# Mutating an antibody Fv against a MarR family regulator

The target is a MarR family winged helix-turn-helix transcriptional regulator from an uncultured Megasphaera species. The site covers a loop and neighbouring strands, met by the antibody's heavy chain, and a helical surface, met mainly by its light chain.

Target sequence: MDHLQAGHFFGIINRRSQAFITWACQAWNLSYSEYITLMALYQNDGCSQNDLCASLQSDKAMTARNVKLLEEKGFVRREQSGADKRFKYLSLTDQALAVQGKLESILKSWTDCVSRGIDEATLAKALSIMQLVADNAVHSDFALVWPEGREQHEK

Starting Fv: VH: EVQLLESGPELVRLGASVKVSCKASGYTSTGGKMYWVKQSHGKSLEWIGYINLNPGRTSYNQKFKGKATLTVDKSSSTAFMHLNSLTSEDSAVYYCARKPFLKSGFKVNFYWGQGTSVTVSS VL: DIVMTQAAPSVPVTPGESVSISCRSSKSLLSVLGFIELYWFLQRPGQSPQLLIYRAFNRASGVPDRFSGSGSGTAFTLRISKVEAEDVGVYYCMQELESTGTFGGGTKLDVK

Backbone model:
């Protein structure tokens, strides 16, 4: 019956995380979505824009907009891949690398706050469970989850 | 499947230099990290460093700074490790290993080369 | 550097039995992104290493489910249930929390 309890907790965590990161990232003139995009690039320096979009589980238009904004702000540069001018990859600038530690510390401060009072063994188990839940969500097929919704979108 | 093919065995003199190559095949992505690992005979694995295949950014274990230099040729998808001023302690098998970009989900892979034996003789 | 310690240099085991291999880190391996950056590799005799477990808990592709990883903070365990003859080799833990990675000293699994 209370199947919405987990969704409620996820909602609180997400809204509060976005509020904190938005507040903290003003110092670097970054929106929340730009911050998340840049954090993904710290893990995927040199990827294509399509690779980045897949990593973020975001739509292509939003990814393209955030990349453009990061490029305009000097955090990201587009580079050609060898001789084929059609293929480009995204590289981190020296400006982005110089602030990486500070930007990562923002996320660390938040996670330390919200995990306060939880021993490491319990936290590690909770994170492994949440990883499985996230993977299920990423690989979901909405039409299989709720077949009635498929019929309504086809109308 | 990604395959990593390392260059053949090297017999080199004290004080010389050697360059080991690692070529990726079956490989369409331009990104990810290429790691280098040392294993002296009968000893444990020892991390040397990595090179990000794009844009070629490196990171080294402090022990190997000044000893090893990592480079990449993007056009041939070949990574290189240069070892200078060789001593008998540099005799080892040297592995390359590749960690591709993370895709959707959280799955991680590591692909390993077959190893290059470097023998330093007096 | 983060020091990785595998206290047992070897562990004897009889096929069909279960075994645990321990690894300790000098600091927590929990990343700012919420991943535990602890990896297990197997090197069979005469072969290159192969990935068994990534991020402490997850089996790599093609790894049998008799292999499992556990742990937290600074203490980690690789468990092998129903050990098979092919499981012979040296098991290494590795951290990649910081830009400089490190390996443990290895634990040889001595299968009779």
């Amino acid at each position: 019956m209370d199947h919405l309890q987990a969704g409620h907790f996820f909602g609180i965590i997400n809204r509060r995380s976005q509020a904190f990161i938005t507040w903290a990232c003003q110092a670097w003139n970054l929106s929340y979505s730009e911050y998340i995009t840049l954090m993904a690039l710290y893990q995927n320096d040199g990827c294509s824009q399509n690779d980045l979009c897949a990593s973020l589980q975001s739509d292509k238009a939003m990814t393209a907009r955030n990349v453009k904004l990061l490029e305009e702000k000097g955090f990201v540069r587009r580079e050609q891949s060898g001789a084929d001018k059609r293929f480009k990859y995204l590289s981190l600038t020296d400006q982005a690398l110089a602030v990486q530690g500070k930007l990562e510390s923002i996320l660390k401060s938040w996670t330390d706050c919200v995990s306060r009072g939880i021993d490491e063994a319990t936290l590690a188990k909770a994170l492994s469970i949440m990883q499985l839940v996230a993977d299920n969500a990423v690989h979901s097929d909405f039409a299989l989850v709720w077949p009635e919704g498929r019929e309504q979108h086809e109308k | 499947e990604v395959q990593l093919l390392e260059s053949g065995p090297e017999l080199v003199r004290l004080g010389a230099s050697v360059k080991v190559s690692c070529k990726a095949s079956g490989y369409t992505s331009t990104g990810g990290k290429m790691y280098w690992v040392k294993q002296s005979h009968g000893k444990s694995l020892e991390w040397i460093g990595y090179i990000n295949l794009n844009p070629g950014r490196t990171s080294y274990n402090q022990k190997f700074k000044g000893k090893a230099t990592l480079t990449v040729d993007k056009s041939s998808s070949t990574a290189f490790m240069h070892l200078n001023s060789l001593t008998s302690e540099d005799s080892a098998v040297y592995y390359c290993a590749r960690k591709p970009f993370l895709k959707s989900g959280f799955k991680v892979n590591f692909y390993w080369g077959q190893g290059t034996s470097v023998t330093v003789s007096s | 550097d983060i020091v990785m310690t595998q206290a047992a240099p070897s562990v004897p085991v009889t096929p069909g039995e279960s075994v645990s291999i321990s690894c300790r880190s000098s600091k927590s391996l929990l990343s700012v992104l919420g991943f535990i950056e602890l990896y297990w590799f197997l090197q069979r005799p005469g072969q290159s290493p192969q990935l068994l477990i990534y991020r402490a808990f997850n089996r790599a592709s093609g790894v049998p489910d008799r292999f499992s990883g556990s742990g937290s903070g600074t203490a980690f365990t690789l468990r092998i249930s129903k050990v098979e003859a092919e499981d012979v080799g040296v098991y290494y833990c590795m951290q990649e929390l910081e830009s400089t990675g490190t390996f443990g000293g290895g634990t040889k699994l001595d299968v009779k």

Antibody residues carry H: or L: and are numbered sequentially along each chain; unprefixed residues belong to the target. All structures and outcomes here are computed predictions, untested by experiment. The baseline is the best design so far.

## H:P55T

The H:P55T mutant is predicted to perform better than the starting design. In CDR-H2, proline rests against Ser91, whereas threonine sits against Asp45. Neighbouring H:Asn54 gains hydrogen bonds to Tyr89 and the Gly46 backbone, so removing the rigid ring may let the loop settle more closely. This becomes the baseline.

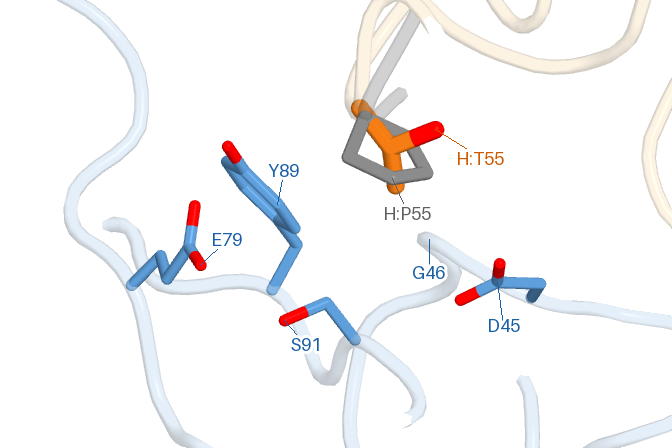
H:P55T near Asp45 and Ser91, with the old side chain gray, the new one orange and target residues blue. In every panel, a dashed line is a polar contact in that particular model; a bond that most other predictions lack is treated as absent in the text.

## L:L33Y

L:L33Y comes out as favorable in the model. Leucine at this CDR-L1 position contacts only Gln43. Tyrosine also reaches Met39 and Glu104 and hydrogen-bonds to the latter. A ring with a polar tip seems well suited to this partly greasy, partly charged patch. The mutation is kept.

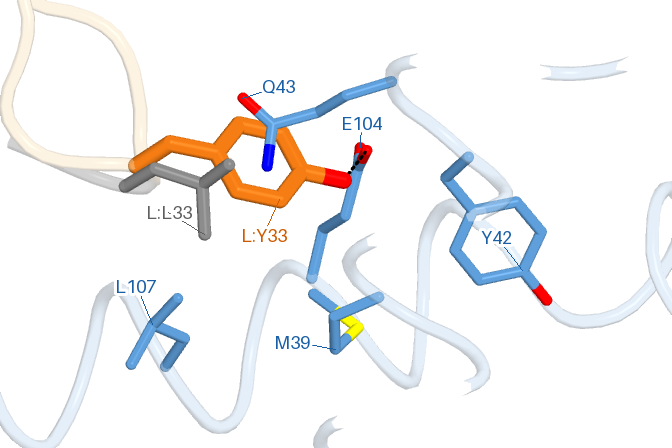
L:L33Y beside Met39, Gln43 and Glu104.

## H:N54I + H:G105I + L:N58L

Predicted binding is impaired in this mutant. H:Ile54 still lies against Gly46 and Tyr89 but loses the hydrogen bonds to them. In CDR-L2, L:Leu58 trades a hydrogen bond to Gln131 for contact with Leu132, while H:Ile105 in CDR-H3 only grazes Ser55. Lost polar contacts are a plausible cause, though no single mutation can be blamed.

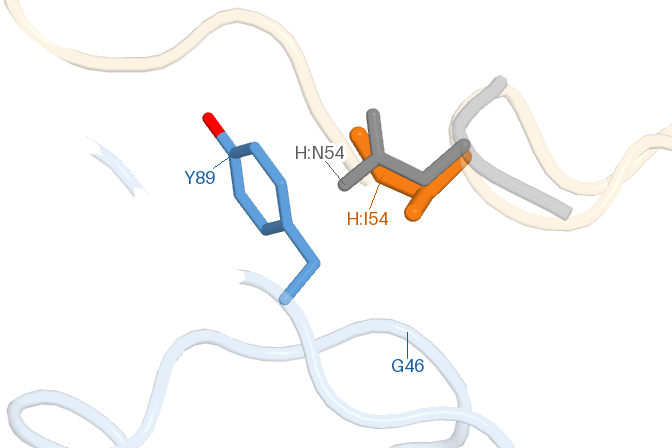
H:N54I beside Gly46 and Tyr89.

## H:T55S

H:T55S is expected to perform worse than the baseline. Serine hardly reaches Asp45, and Tyr89 loses its hydrogen bonds with the H:Asn54 backbone and framework residue H:Lys74. Since serine retains a hydroxyl, threonine's methyl group probably helps seat the loop.

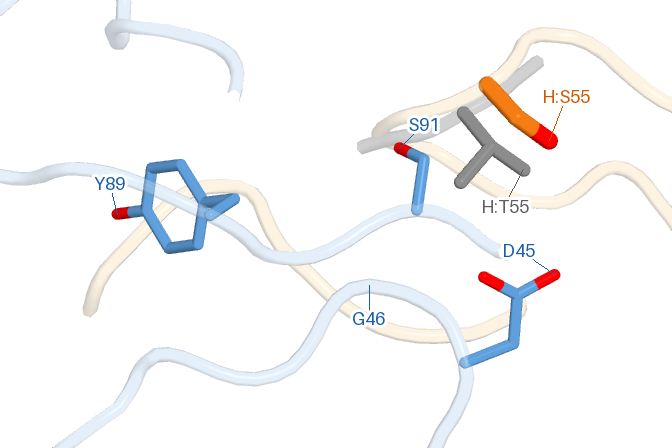
H:T55S near Asp45 and Tyr89.

## H:F101I

H:F101I has essentially no predicted effect. In CDR-H3, isoleucine keeps the contacts with Asn44 and Cys47 and gives up Gly46. An aromatic ring appears dispensable, but without a gain the baseline keeps phenylalanine.

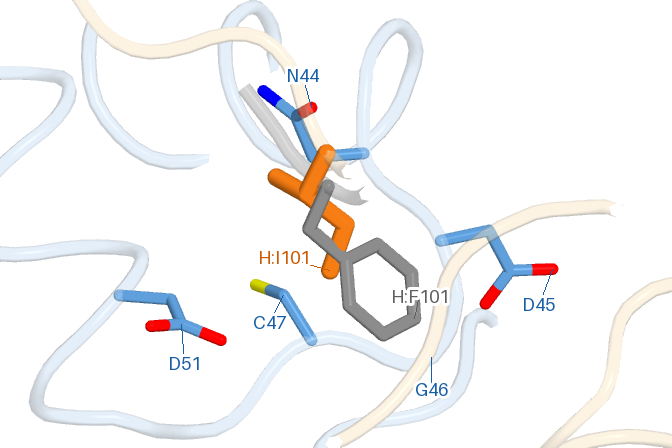
H:F101I against Asn44, Gly46 and Cys47.

## H:K103R

Modelled binding is about the same with H:K103R. Arginine preserves the salt bridge from CDR-H3 to Asp51 and adds packing against that residue, to no evident benefit. Lysine stays in the baseline.

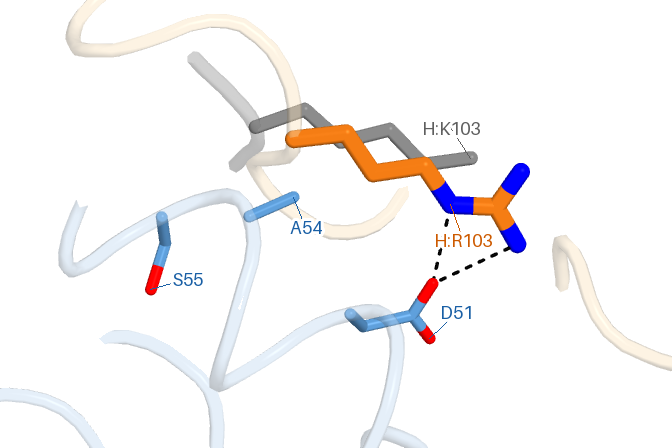
H:K103R near Asp51, Ala54 and Ser55.

## H:R57W

The H:R57W mutant is predicted to do worse than the baseline. This CDR-H2 arginine forms a salt bridge with Asp45, hydrogen-bonds to the Leu92 backbone and leans on Leu97. Tryptophan finds no lasting contact. Those interactions apparently outweigh any repulsion between the arginine and nearby Arg77.

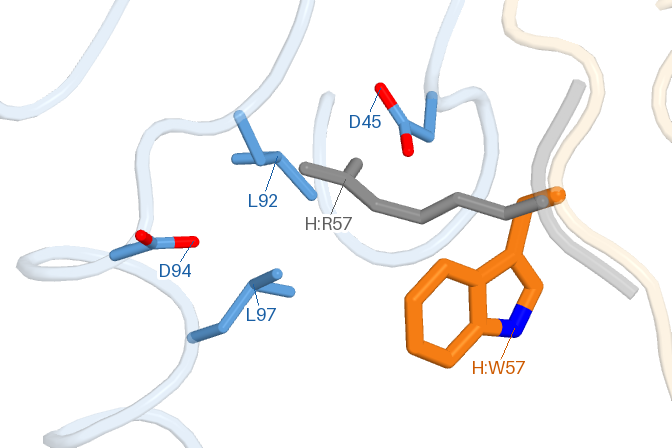
H:R57W near Asp45, Leu92 and Leu97.

## H:S104V + H:F106L + L:Y33F

This combination is computed to be strongly unfavorable. L:Phe33 touches Met39, Gln43 and Leu107 but, lacking the hydroxyl, loses both the hydrogen bond and the packing with Glu104. In CDR-H3, where the old residues made only glancing contact, H:Val104 meets Val138 and H:Leu106 meets Gln131. Losing Glu104 is the obvious suspect, but the mutant does not isolate it.

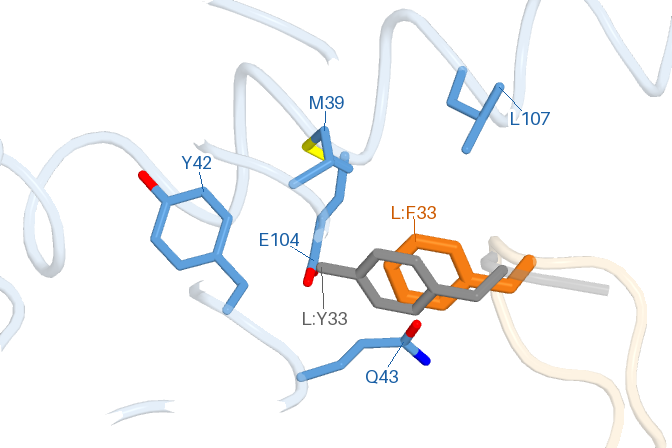
L:Y33F among Met39, Gln43, Glu104 and Leu107.

## H:L102P + H:K103E + L:R55K

Predicted binding improves with these mutations, and all three are carried forward. The direct contacts do not explain why. H:Pro102 loses leucine's backbone hydrogen bond to Asn44, H:Glu103 loses the Asp51 salt bridge, and L:Lys55 in CDR-L2 is as peripheral as the arginine it replaces.

The gains lie elsewhere: H:Phe101 now also presses against Asp45 and Asp51, and H:Thr55 reaches Tyr89. Proline restricts the backbone and might hold CDR-H3 in a better shape, but the credit belongs to the set.

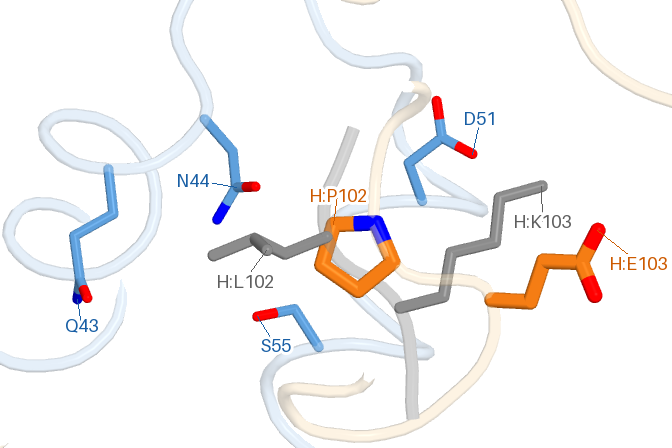
H:L102P + H:K103E near Asn44 and Asp51.

## H:F101Y

In the model, H:F101Y performs on par with the baseline and is not kept. Tyrosine covers the same residues and adds hydrogen bonds to the backbone of Asp45, Gly46 and Cys47. These may only repay the cost of stripping water from the hydroxyl.

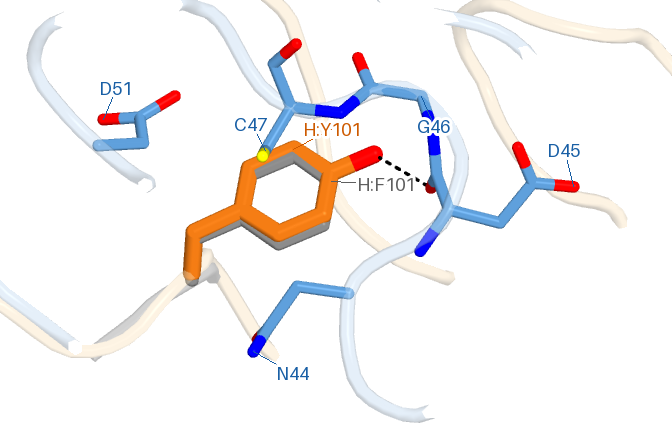
H:F101Y against Asp45, Gly46 and Cys47.

## H:R57K + L:Y33S + L:N58W

The prediction for this trio is strongly unfavorable. H:Lys57 keeps the Asp45 salt bridge but loses the bond to the Leu92 backbone. Little L:Ser33 holds none of tyrosine's contacts, and adjacent L:Val32 lets go of Lys108. L:Trp58 rests on Gln131 without asparagine's hydrogen bond. Vacating the tyrosine's patch probably matters, though each mutation removes something.

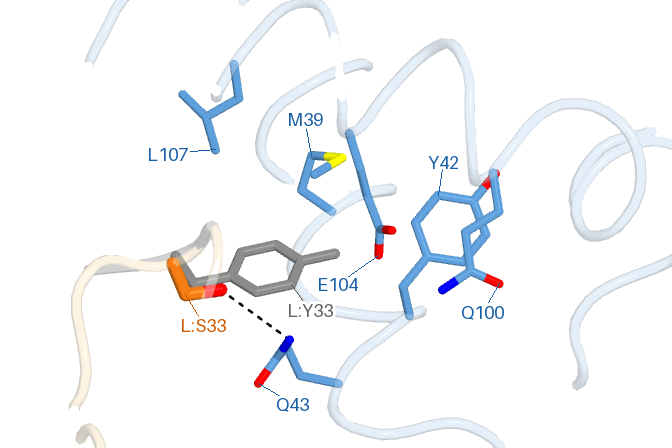
L:Y33S near Met39, Gln43, Glu104 and Leu107.

## H:N54L

H:N54L impairs predicted binding. Leucine is close to asparagine in size and still touches Gly46 and Tyr89, but the hydrogen bonds to Gly46, Ser81 and Tyr89 disappear. H:Thr55 and H:Lys74 also lose their hold on Tyr89. As a single mutation, this suggests that the position needs a polar side chain.

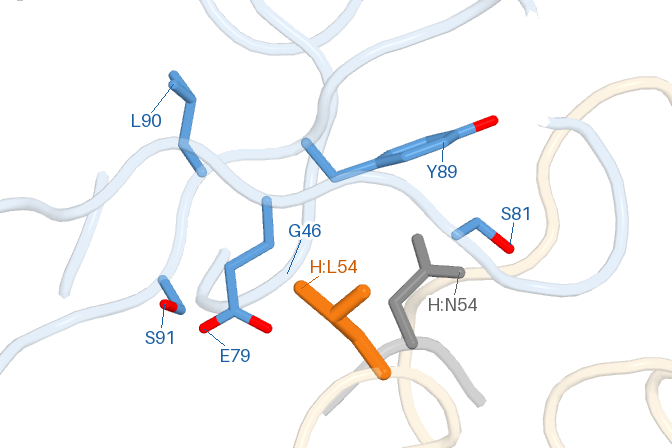
H:N54L beside Gly46, Ser81 and Tyr89.

## H:T55Y

H:T55Y is expected to fare worse than the baseline. Tyrosine itself does more than threonine, hydrogen-bonding to Asp45 and extending to Gly46 and Ser91. However, H:Asn54 loses its packing against Gly46, and H:Lys74 its bond to Tyr89. The large ring may gain its contacts by displacing its neighbours.

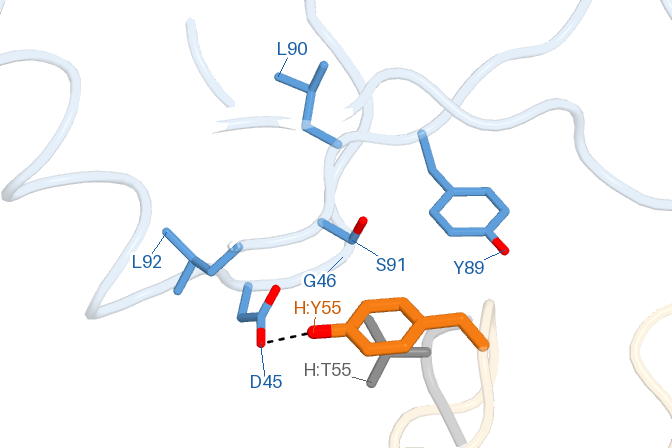
H:T55Y among Asp45, Gly46, Tyr89 and Ser91.

## H:N54I + H:F106L + L:Y33L

Together, these mutations are modelled as strongly unfavorable. H:Ile54 adds contact with Glu79 but forfeits asparagine's hydrogen bonds, H:Leu106 shifts from Gln131 to Asp135, and L:Leu33 merely brushes Leu107. New hydrogen bonds from H:Ser29, H:Thr30 and the H:Lys74 backbone do not compensate. The result agrees with the single mutants that favor H:Asn54 and L:Tyr33.

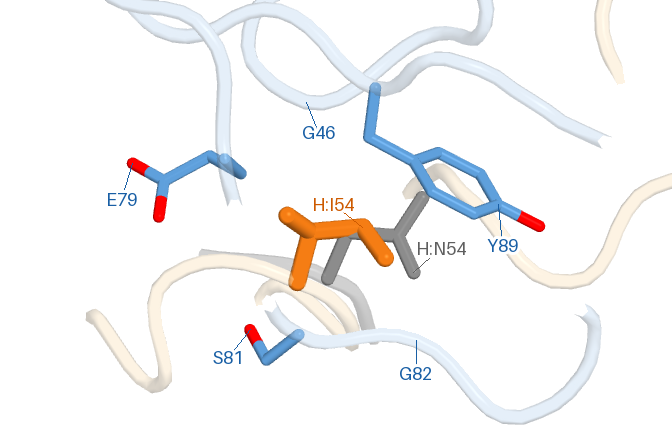
H:N54I near Gly46, Glu79, Ser81 and Tyr89.

## The best design and what the target wants

The best design carries H:P55T + H:L102P + H:K103E + L:L33Y + L:R55K and is predicted to be far better than the start.

Final Fv: VH: EVQLLESGPELVRLGASVKVSCKASGYTSTGGKMYWVKQSHGKSLEWIGYINLNTGRTSYNQKFKGKATLTVDKSSSTAFMHLNSLTSEDSAVYYCARKPFPESGFKVNFYWGQGTSVTVSS VL: DIVMTQAAPSVPVTPGESVSISCRSSKSLLSVYGFIELYWFLQRPGQSPQLLIYKAFNRASGVPDRFSGSGSGTAFTLRISKVEAEDVGVYYCMQELESTGTFGGGTKLDVK

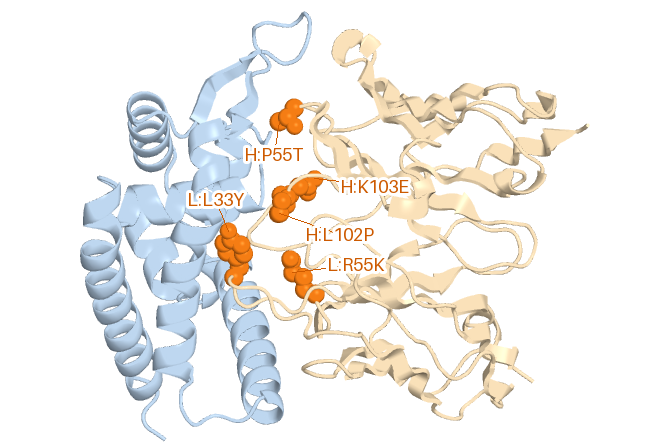
The final complex, with the target pale blue, the binder pale orange and the mutated side chains as orange spheres.

The predictions favor a polar CDR-H2 fitted against Asp45, Gly46 and Tyr89. H:Asn54 supplies hydrogen bonds, H:Thr55 a compact branched side chain, and H:Arg57 a positive charge for Asp45 along with a bond to the Leu92 backbone. On the helical surface they favor L:Tyr33, which spreads over Met39, Gln43 and Leu107 and hydrogen-bonds to Glu104.

CDR-H3 looks more tolerant. Isoleucine or tyrosine can stand in for H:Phe101, and the Asp51 salt bridge is dispensable, at least within H:L102P + H:K103E + L:R55K.

The models argue against hydrophobic replacements for H:Asn54 or H:Arg57, and against making H:Thr55 smaller or much larger. Every mutant that replaces L:Tyr33 also fares far worse, though always alongside other mutations. Extra contacts alone are a poor guide here, especially when they come at the cost of existing hydrogen bonds.